Designing an antibody against a DUF5678 domain-containing protein

The target is a DUF5678 domain-containing protein: MTFFESERATYHANYEALLVHEGKFVAIKGETIAGVRQTYDQVVELGYERFGPVPFLVKRIRLEDDTTSHFIRP

The starting antibody Fv, numbered sequentially along each chain, is: VH: QVQLKESGPGLVAPSQSLSITCTVSGFSLTDYFVHWVRQPPGKGLEWLGVIFLKGKTVYNSALMSRLSINRDNSKSQVFLKLNSLQTDDTAIYYCARNERTEDQVFNYWGQGTLVTVSA VL: DIQMTQSPASLSASVGETVTITCRASENIYDRLAWYQHKQGKSPQLLVYNADNLEEGVPSRFSGSGSGTQFSLKINSLQPEDFGSYYCQHHFFLPLTFGGGTKLEIK

Co-folded model of the target and the binder:
């Protein structure tokens, strides 16, 4: 599970700030966070607006000591 | 309760346009994308396009010159229009939505509406 | 665009047999692969998402596997209700595409 290593690093570097939005969704490309949205489709749209039609990370913001994984889910 | 229902013209002549309406209930078009998929008789499923929450669209590359998707959020409706019809546009047309979760997979489908393109 | 190549196009099998259907993506889609069952006269039904996650309500005799560009759907101990068409679909990024389908028929 080595995909999106840069985006995964960005998520973890910003984790405390993101966690105030637990349960919402974040879109990340490289070191850039497009934003946080309430639903998956909302954040997918934001990612397409910011990054264009390219692969980017969409991840649900979760407490990491649960069954949440350290894996990035594209 | 999430529901999608397609309404279309049934029979349309070649070179004309078809218009199909997807009426949704149980969710808001400001929260979820609606996708269009079709299946020609005896052939496989073909993704047609999606309308984003703010109204931008992404289309199947092979059809994008003839295809448009629009919506009316106040009526909970999404519209598919396909111009310059050919007989191979005959198909069952579906609208579909993902679940609230992390995936662009289609958990909710309309019943489908058959459109036949014939002289 | 990502092309999905599905094989076989058709398959005959008897009740009780185990079958495997395969799908290949033209580029890396990680685990973003879904499987659908489609029976004539009905809407498609999601079986598997994220390559190996079984949708709620789908019998455990269905299983998905694979990652990257190579994926499989396995159906153990076929039942009469399993005959129909099967499609893979990537859900990695837009535009989405389906495989060409596999028609599973009773022998």
């Amino acid at each position: 599970m080595t995909f999106f290593e840069s985006e995964r690093a960005t998520y973890h570097a910003n984790y405390e700030a993101l966690l105030v939005h637990e349960g919402k969704f974040v879109a990340i490309k490289g070191e850039t966070i497009a934003g946080v949205r309430q639903t998956y489709d909302q954040v997918v749209e934001l990612g397409y607006e910011r990054f264009g039609p390219v692969p980017f990370l969409v991840k649900r913001i979760r407490l990491e000591d649960d069954t949440t994984s350290h894996f990035i889910r594209p | 309760q999430v529901q999608l229902k397609e309404s279309g013209p049934g029979l349309v002549a070649p070179s004309q346009s078809l218009s199909i309406t997807c009426t949704v209930s149980g969710f808001s078009l400001t929260d979820y994308f609606v996708h269009w998929v079709r299946q020609p008789p005896g052939k496989g499923l073909e993704w047609l396009g999606v309308i984003f929450l703010k109204g931008k669209t992404v289309y199947n590359s092979a059809l994008m010159s003839r295809l448009s998707i629009n919506r009316d959020n106040s009526k909970s409706q999404v519209f598919l229009k396909l111009n310059s019809l050919q007989t191979d546009d005959t198909a069952i047309y579906y609208c579909a939505r993902n679940e609230r979760t992390e995936d662009q997979v289609f958990n909710y489908w309309g019943q489908g509406t058959l459109v036949t393109v014939s002289a | 665009d990502i092309q999905m190549t599905q094989s076989p196009a058709s398959l005959s099998a008897s009740v009780g047999e185990t079958v495997t259907i395969t799908c290949r993506a033209s580029e890396n889609i990680y685990d973003r692969l879904a499987w659908y069952q489609h029976k004539q006269g009905k809407s498609p039904q999601l079986l598997v998402y994220n390559a190996d996650n079984l949708e709620e309500g789908v019998p455990s005799r269905f299983s998905g596997s694979g990652s990257g560009t190579q994926f499989s759907l396995k159906i153990n101990s076929l039942q009469p209700e399993d005959f129909g068409s099967y499609y893979c679909q990537h859900h990695f990024f837009l535009p989405l595409t389906f495989g060409g389908g596999t028609k599973l028929e009773i022998k």

All structures and binding effects described here are computed predictions, and none has been measured.

Heavy Lys54 grips the target's Glu45 and forms a salt bridge with its Glu49, while heavy Asp103 grazes target Tyr40 and Arg73. Does heavy K54H with heavy D103F improve affinity? No, predicted affinity is poorer, and the mutant cannot be placed reliably. Mostly uncharged histidine probably suits the glutamates less than lysine, though either mutation could be responsible.

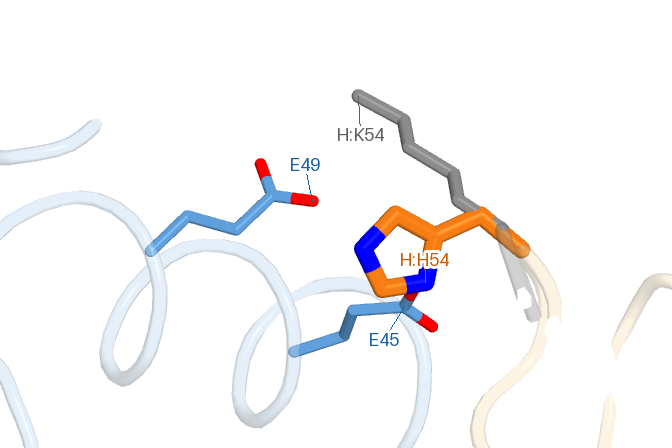
Heavy K54H beside target Glu45 and Glu49, with the old side chain gray, the new one orange and target residues blue. Here and below, any dashes link polar atoms that lie close in one sampled model; the text goes by what most predictions agree on, which may be fewer bonds.

Heavy Tyr32 only brushes target Asp41. Does the heavy Y32W mutant bind less well than the starting design? No, it is predicted to bind about as well. Tryptophan also just brushes Asp41, so its larger ring seems to add little, and tyrosine stays.

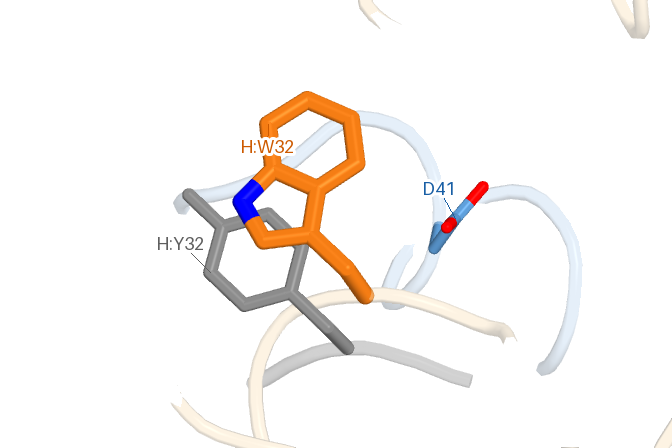
Heavy Y32W beside target Asp41.

Consider heavy L53R. The leucine rests against target Asp41, Gln42 and Glu45, and its backbone hydrogen-bonds to Glu45. Does arginine raise, lower or preserve binding? It lowers predicted binding sharply, leaving no dependable pose. Despite the nearby acids, a long, charged side chain may not fit so close to the target's helix.

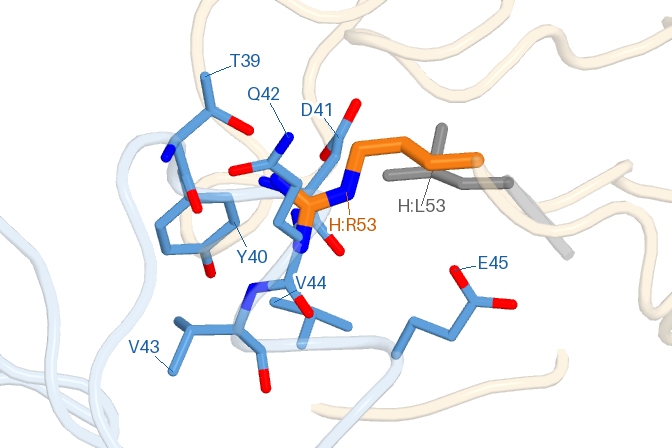
Heavy L53R laid onto the earlier design's pose, near target Asp41, Gln42 and Glu45.

Heavy Asp31 hydrogen-bonds to target Gln42 and, through a backbone bond, to Thr39. Light Tyr30 leans on target Phe3. How would binding shift with heavy D31S and light Y30V? It is not expected to shift. Serine keeps only the Thr39 bond, while valine still meets Phe3, joined by light Asn28. The Gln42 bond looks dispensable, but neither mutation is kept.

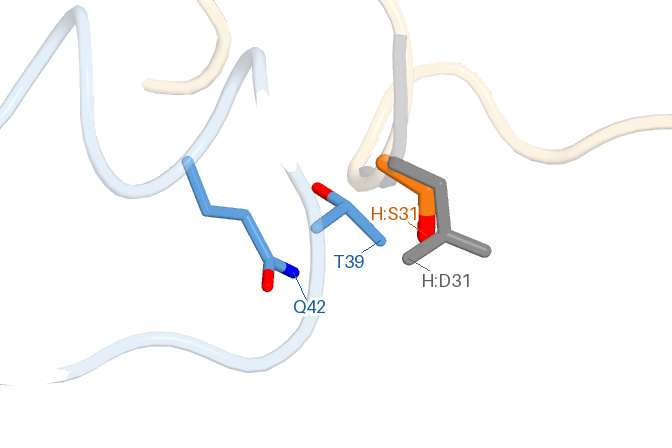
Heavy D31S beside target Thr39 and Gln42.

Back at heavy Tyr32, which skims target Asp41, does Y32H leave affinity intact? Predicted affinity actually increases, and this mutant becomes the working design. Histidine hardly touches Asp41 either. Light Asp31 gains contact with target Phe3, and light Arg32 leaves target Arg73 for another like charge, Arg8. Tryptophan brought similar shifts without benefit, so the contacts do not explain the gain.

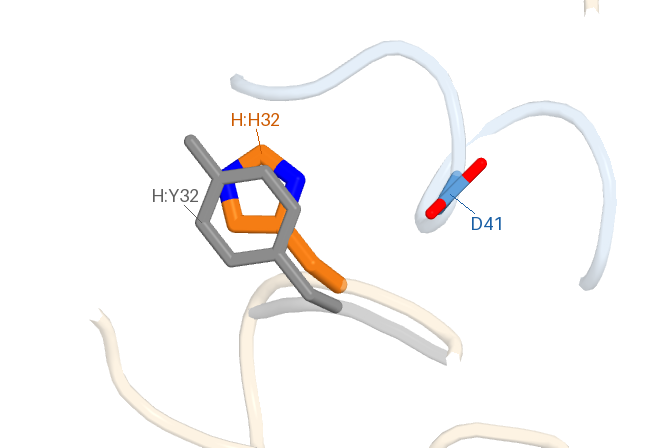
Heavy Y32H beside target Asp41.

Light Phe93 lies against target Pro55, and light Leu94 contacts target Tyr48, with a backbone hydrogen bond too. With light F93Q and L94V, would the antibody hold on more firmly? No, less firmly, the prediction says. Valine keeps both Tyr48 interactions, but glutamine only grazes Tyr48 and the Pro53 to Pro55 loop. A polar side chain probably suits this greasy patch poorly, although valine may share the blame.

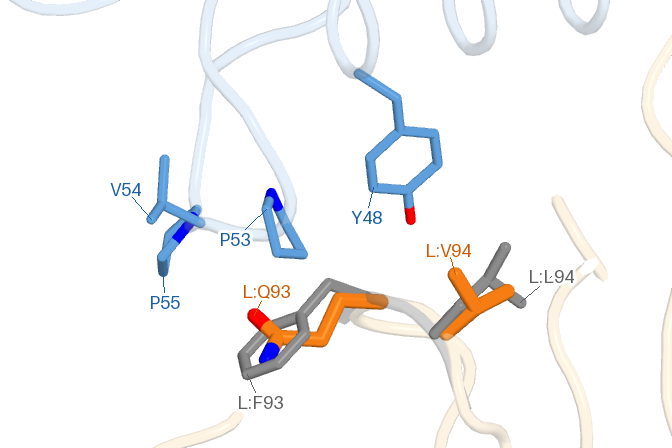
Light F93Q and L94V near target Tyr48, Pro53, Val54 and Pro55.

Heavy Phe33 covers target Asp41, Val44 and Glu45, with a backbone hydrogen bond to Asp41. Light Arg32 sits near target Arg8. Does heavy F33M with light R32Y give better affinity than the working design has? Yes, predicted affinity is better, and both are kept. Methionine retains the Asp41 and Val44 contacts, while tyrosine settles against target Phe3 and Phe4. Trading charge repulsion for aromatic contact plausibly helps, but the two mutations cannot be credited separately. The gain comes even though heavy Asp31 loses its hydrogen bonds.

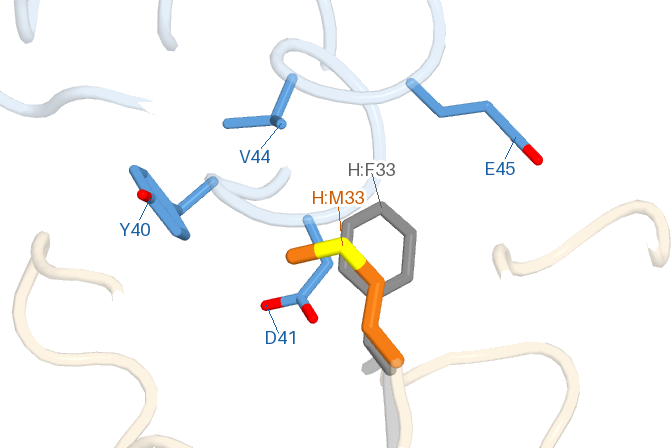
Heavy F33M near target Tyr40, Asp41, Val44 and Glu45.

Heavy Glu102 now forms a salt bridge with target Arg62. Does the heavy E102G mutant bind less well? Yes, it is predicted to. Glycine merely brushes target Tyr40, and the lost charge pair probably outweighs new interactions elsewhere, including a salt bridge from light Asp31 to target Arg73.

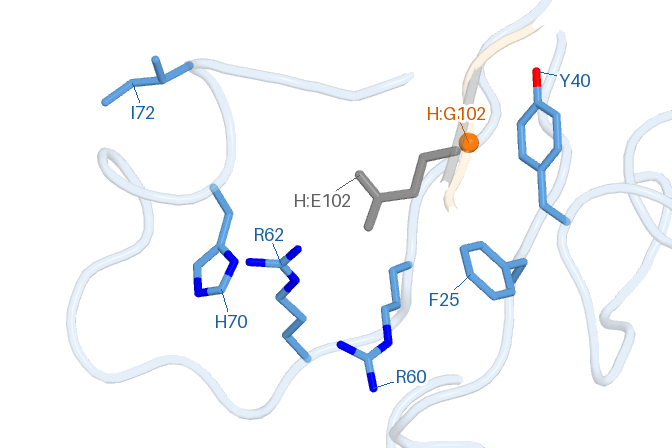
Heavy E102G near target Tyr40, Arg60 and Arg62.

Consider heavy F52Y with heavy D103E. Phe52 nestles against target Val44, Glu45 and Tyr48, while Asp103 just reaches target Tyr40. Does the pair raise, lower or preserve binding? It lowers predicted binding greatly, and no convincing complex emerges. The snug site may lack room for tyrosine's hydroxyl, though the longer glutamate could also interfere.

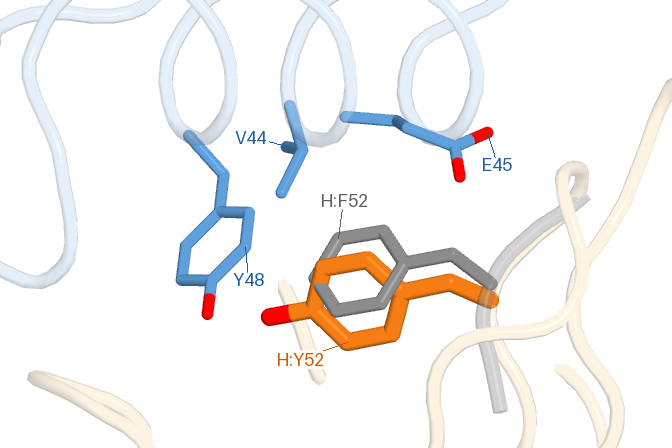
Heavy F52Y against target Val44, Glu45 and Tyr48.

Light Tyr30 touches target Phe3, and light Phe93 now covers target Val54 and Pro55. How would binding shift with light Y30W and F93L? It would likely weaken. Tryptophan keeps the Phe3 contact, but leucine only skims the loop, and heavy Met33 loses target Val44. Alongside the glutamine result, this suggests position 93 needs a broad ring, though neither mutant changes it alone.

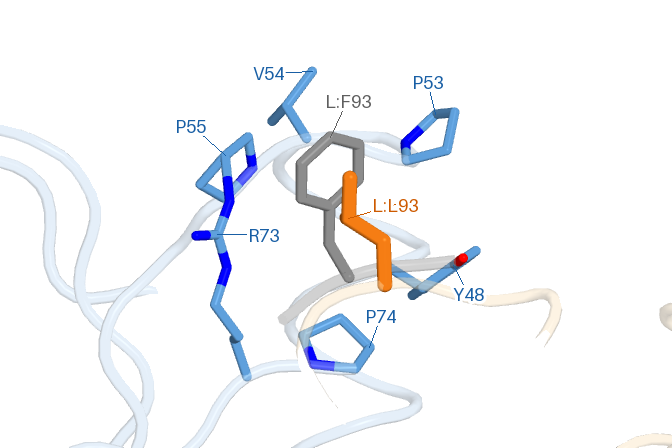
Light F93L near target Pro53, Val54, Pro55, Arg73 and Pro74.

Heavy Thr101 has no lasting contact with the target. Does heavy T101L leave affinity intact? No, predicted affinity drops. Leucine reaches target Phe25, but neighboring heavy Glu102 loses its salt bridge to target Arg62. As with E102G, losing that pair may cost more than the new contacts repay.

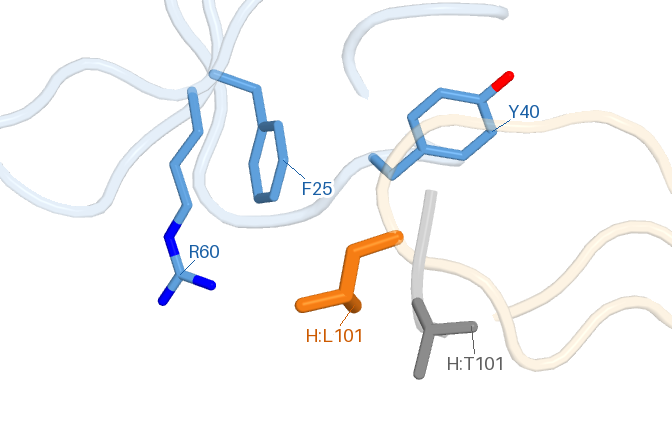
Heavy T101L near target Phe25, Tyr40 and Arg60.

Heavy Leu53 now rests on target Asp41 and Gln42, keeping its backbone bond to Glu45. With heavy L53M, would the antibody hold on more firmly? No, about as firmly in the prediction, so leucine stays. Methionine keeps those interactions and also lies against Glu45. Its tolerance suggests that arginine's trouble was its charge or greater reach.

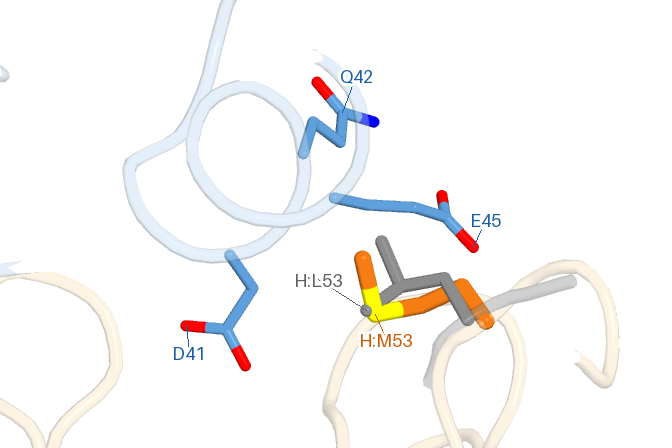
Heavy L53M against target Asp41, Gln42 and Glu45.

Heavy Phe52 still sits against target Val44, Glu45 and Tyr48. Does heavy F52L give better affinity? No, predicted affinity is far poorer, and the binding pose becomes uncertain. This mutation comes alone, so hydrophobicity is apparently not enough. The site seems to need phenylalanine's flat shape and size.

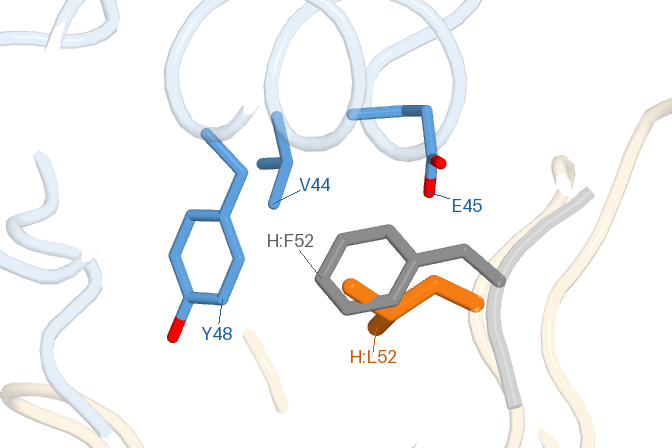
Heavy F52L near target Val44, Glu45 and Tyr48.

Heavy Val58 makes no consistent contact with the target. Does the heavy V58L mutant bind less well? No, it is predicted to bind better, and it becomes the working design. Leucine just reaches target Pro53, which light Phe93 now contacts too. The longer side chain may help close a hydrophobic cluster around that proline.

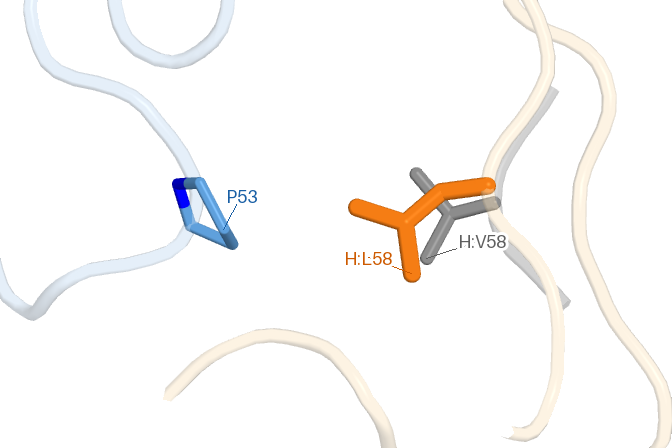
Heavy V58L beside target Pro53.

Consider light L94V, this time alone. The leucine lies against target Tyr48 and makes a backbone hydrogen bond with it. Does valine raise, lower or preserve binding? It lowers predicted binding. Both interactions survive, so the contacts give no clear reason, though shorter valine may fill the space less well. It may therefore have contributed to the earlier loss with F93Q.

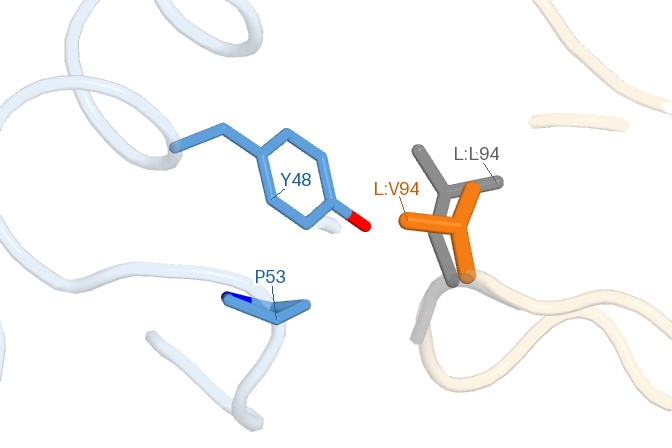
Light L94V near target Tyr48 and Pro53.

Heavy Asp103 grazes target Tyr40 and Arg73, and light Pro95 has no stable contact. How would binding shift with heavy D103G and light P95L? It is expected to strengthen, and both join the working design. Glycine makes a backbone hydrogen bond with Tyr40, and leucine meets target Pro53. Heavy Thr101 gains contact with target Tyr40 and heavy Leu58 with Tyr48, while light Leu94 gives up its hydrogen bond and reaches target Val44. Both mutations free the backbone and may let the loops settle closer, but their shares are unknown.

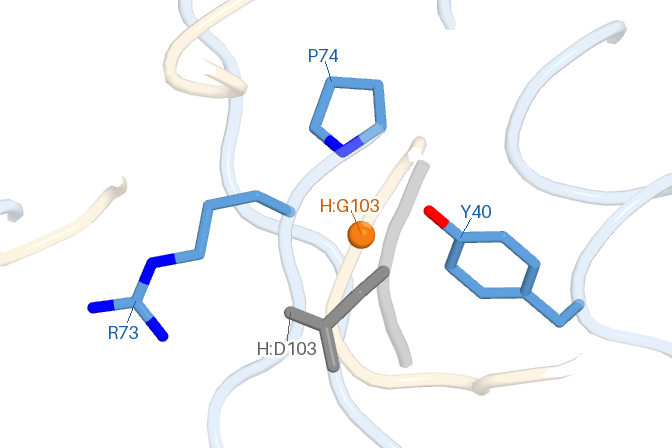
Heavy D103G near target Tyr40, Arg73 and Pro74.

Heavy Met33 contacts target Asp41 and Val44, and light Tyr32 lies against target Phe3 and Phe4. Does restoring the original residues, with heavy M33F and light Y32R, leave affinity intact? No, predicted affinity drops. Phenylalanine regains target Glu45, but arginine misses Phe4, and light Asp31 loses its salt bridge with target Arg73. This supports the methionine and tyrosine pair, again without separating them.

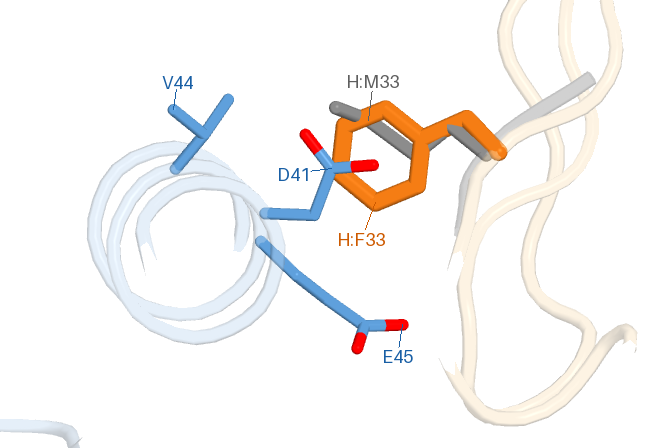
Heavy M33F near target Asp41, Val44 and Glu45.

The best design carries heavy Y32H, F33M, V58L and D103G with light R32Y and P95L. It is predicted to bind far better than the starting antibody, with a confidently modelled interface.

Its sequence is: VH: QVQLKESGPGLVAPSQSLSITCTVSGFSLTDHMVHWVRQPPGKGLEWLGVIFLKGKTLYNSALMSRLSINRDNSKSQVFLKLNSLQTDDTAIYYCARNERTEGQVFNYWGQGTLVTVSA VL: DIQMTQSPASLSASVGETVTITCRASENIYDYLAWYQHKQGKSPQLLVYNADNLEEGVPSRFSGSGSGTQFSLKINSLQPEDFGSYYCQHHFFLLLTFGGGTKLEIK

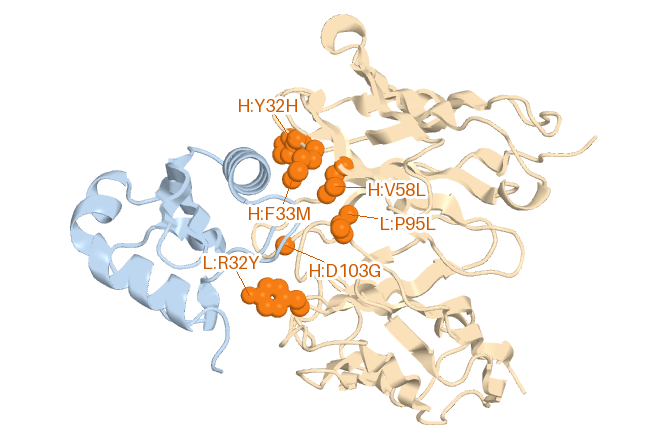
The final complex, with the target pale blue, the antibody pale orange and side chains that differ from the start as orange spheres.

Along the target's helix from Tyr40 to Glu49, the predictions favor phenylalanine at heavy 52, uncharged leucine or methionine at heavy 53, and lysine at heavy 54 to pair with Glu49. Around target Tyr48 and the Pro53 to Pro55 loop, they favor a hydrophobic cluster of heavy Leu58 and light Phe93, Leu94 and Leu95, the last introduced together with heavy Gly103. Target Phe3 and Phe4 suit the aromatic light Tyr30, Tyr32 and Phe92, with Tyr32 favored alongside heavy Met33. Histidine is preferred at heavy 32 for unclear reasons.

The predictions argue against arginine at heavy 53, replacing heavy Phe52, and shrinking light 93 or 94. They also favor leaving heavy Thr101 and Glu102 alone, although the Arg62 salt bridge is not among the final design's contacts.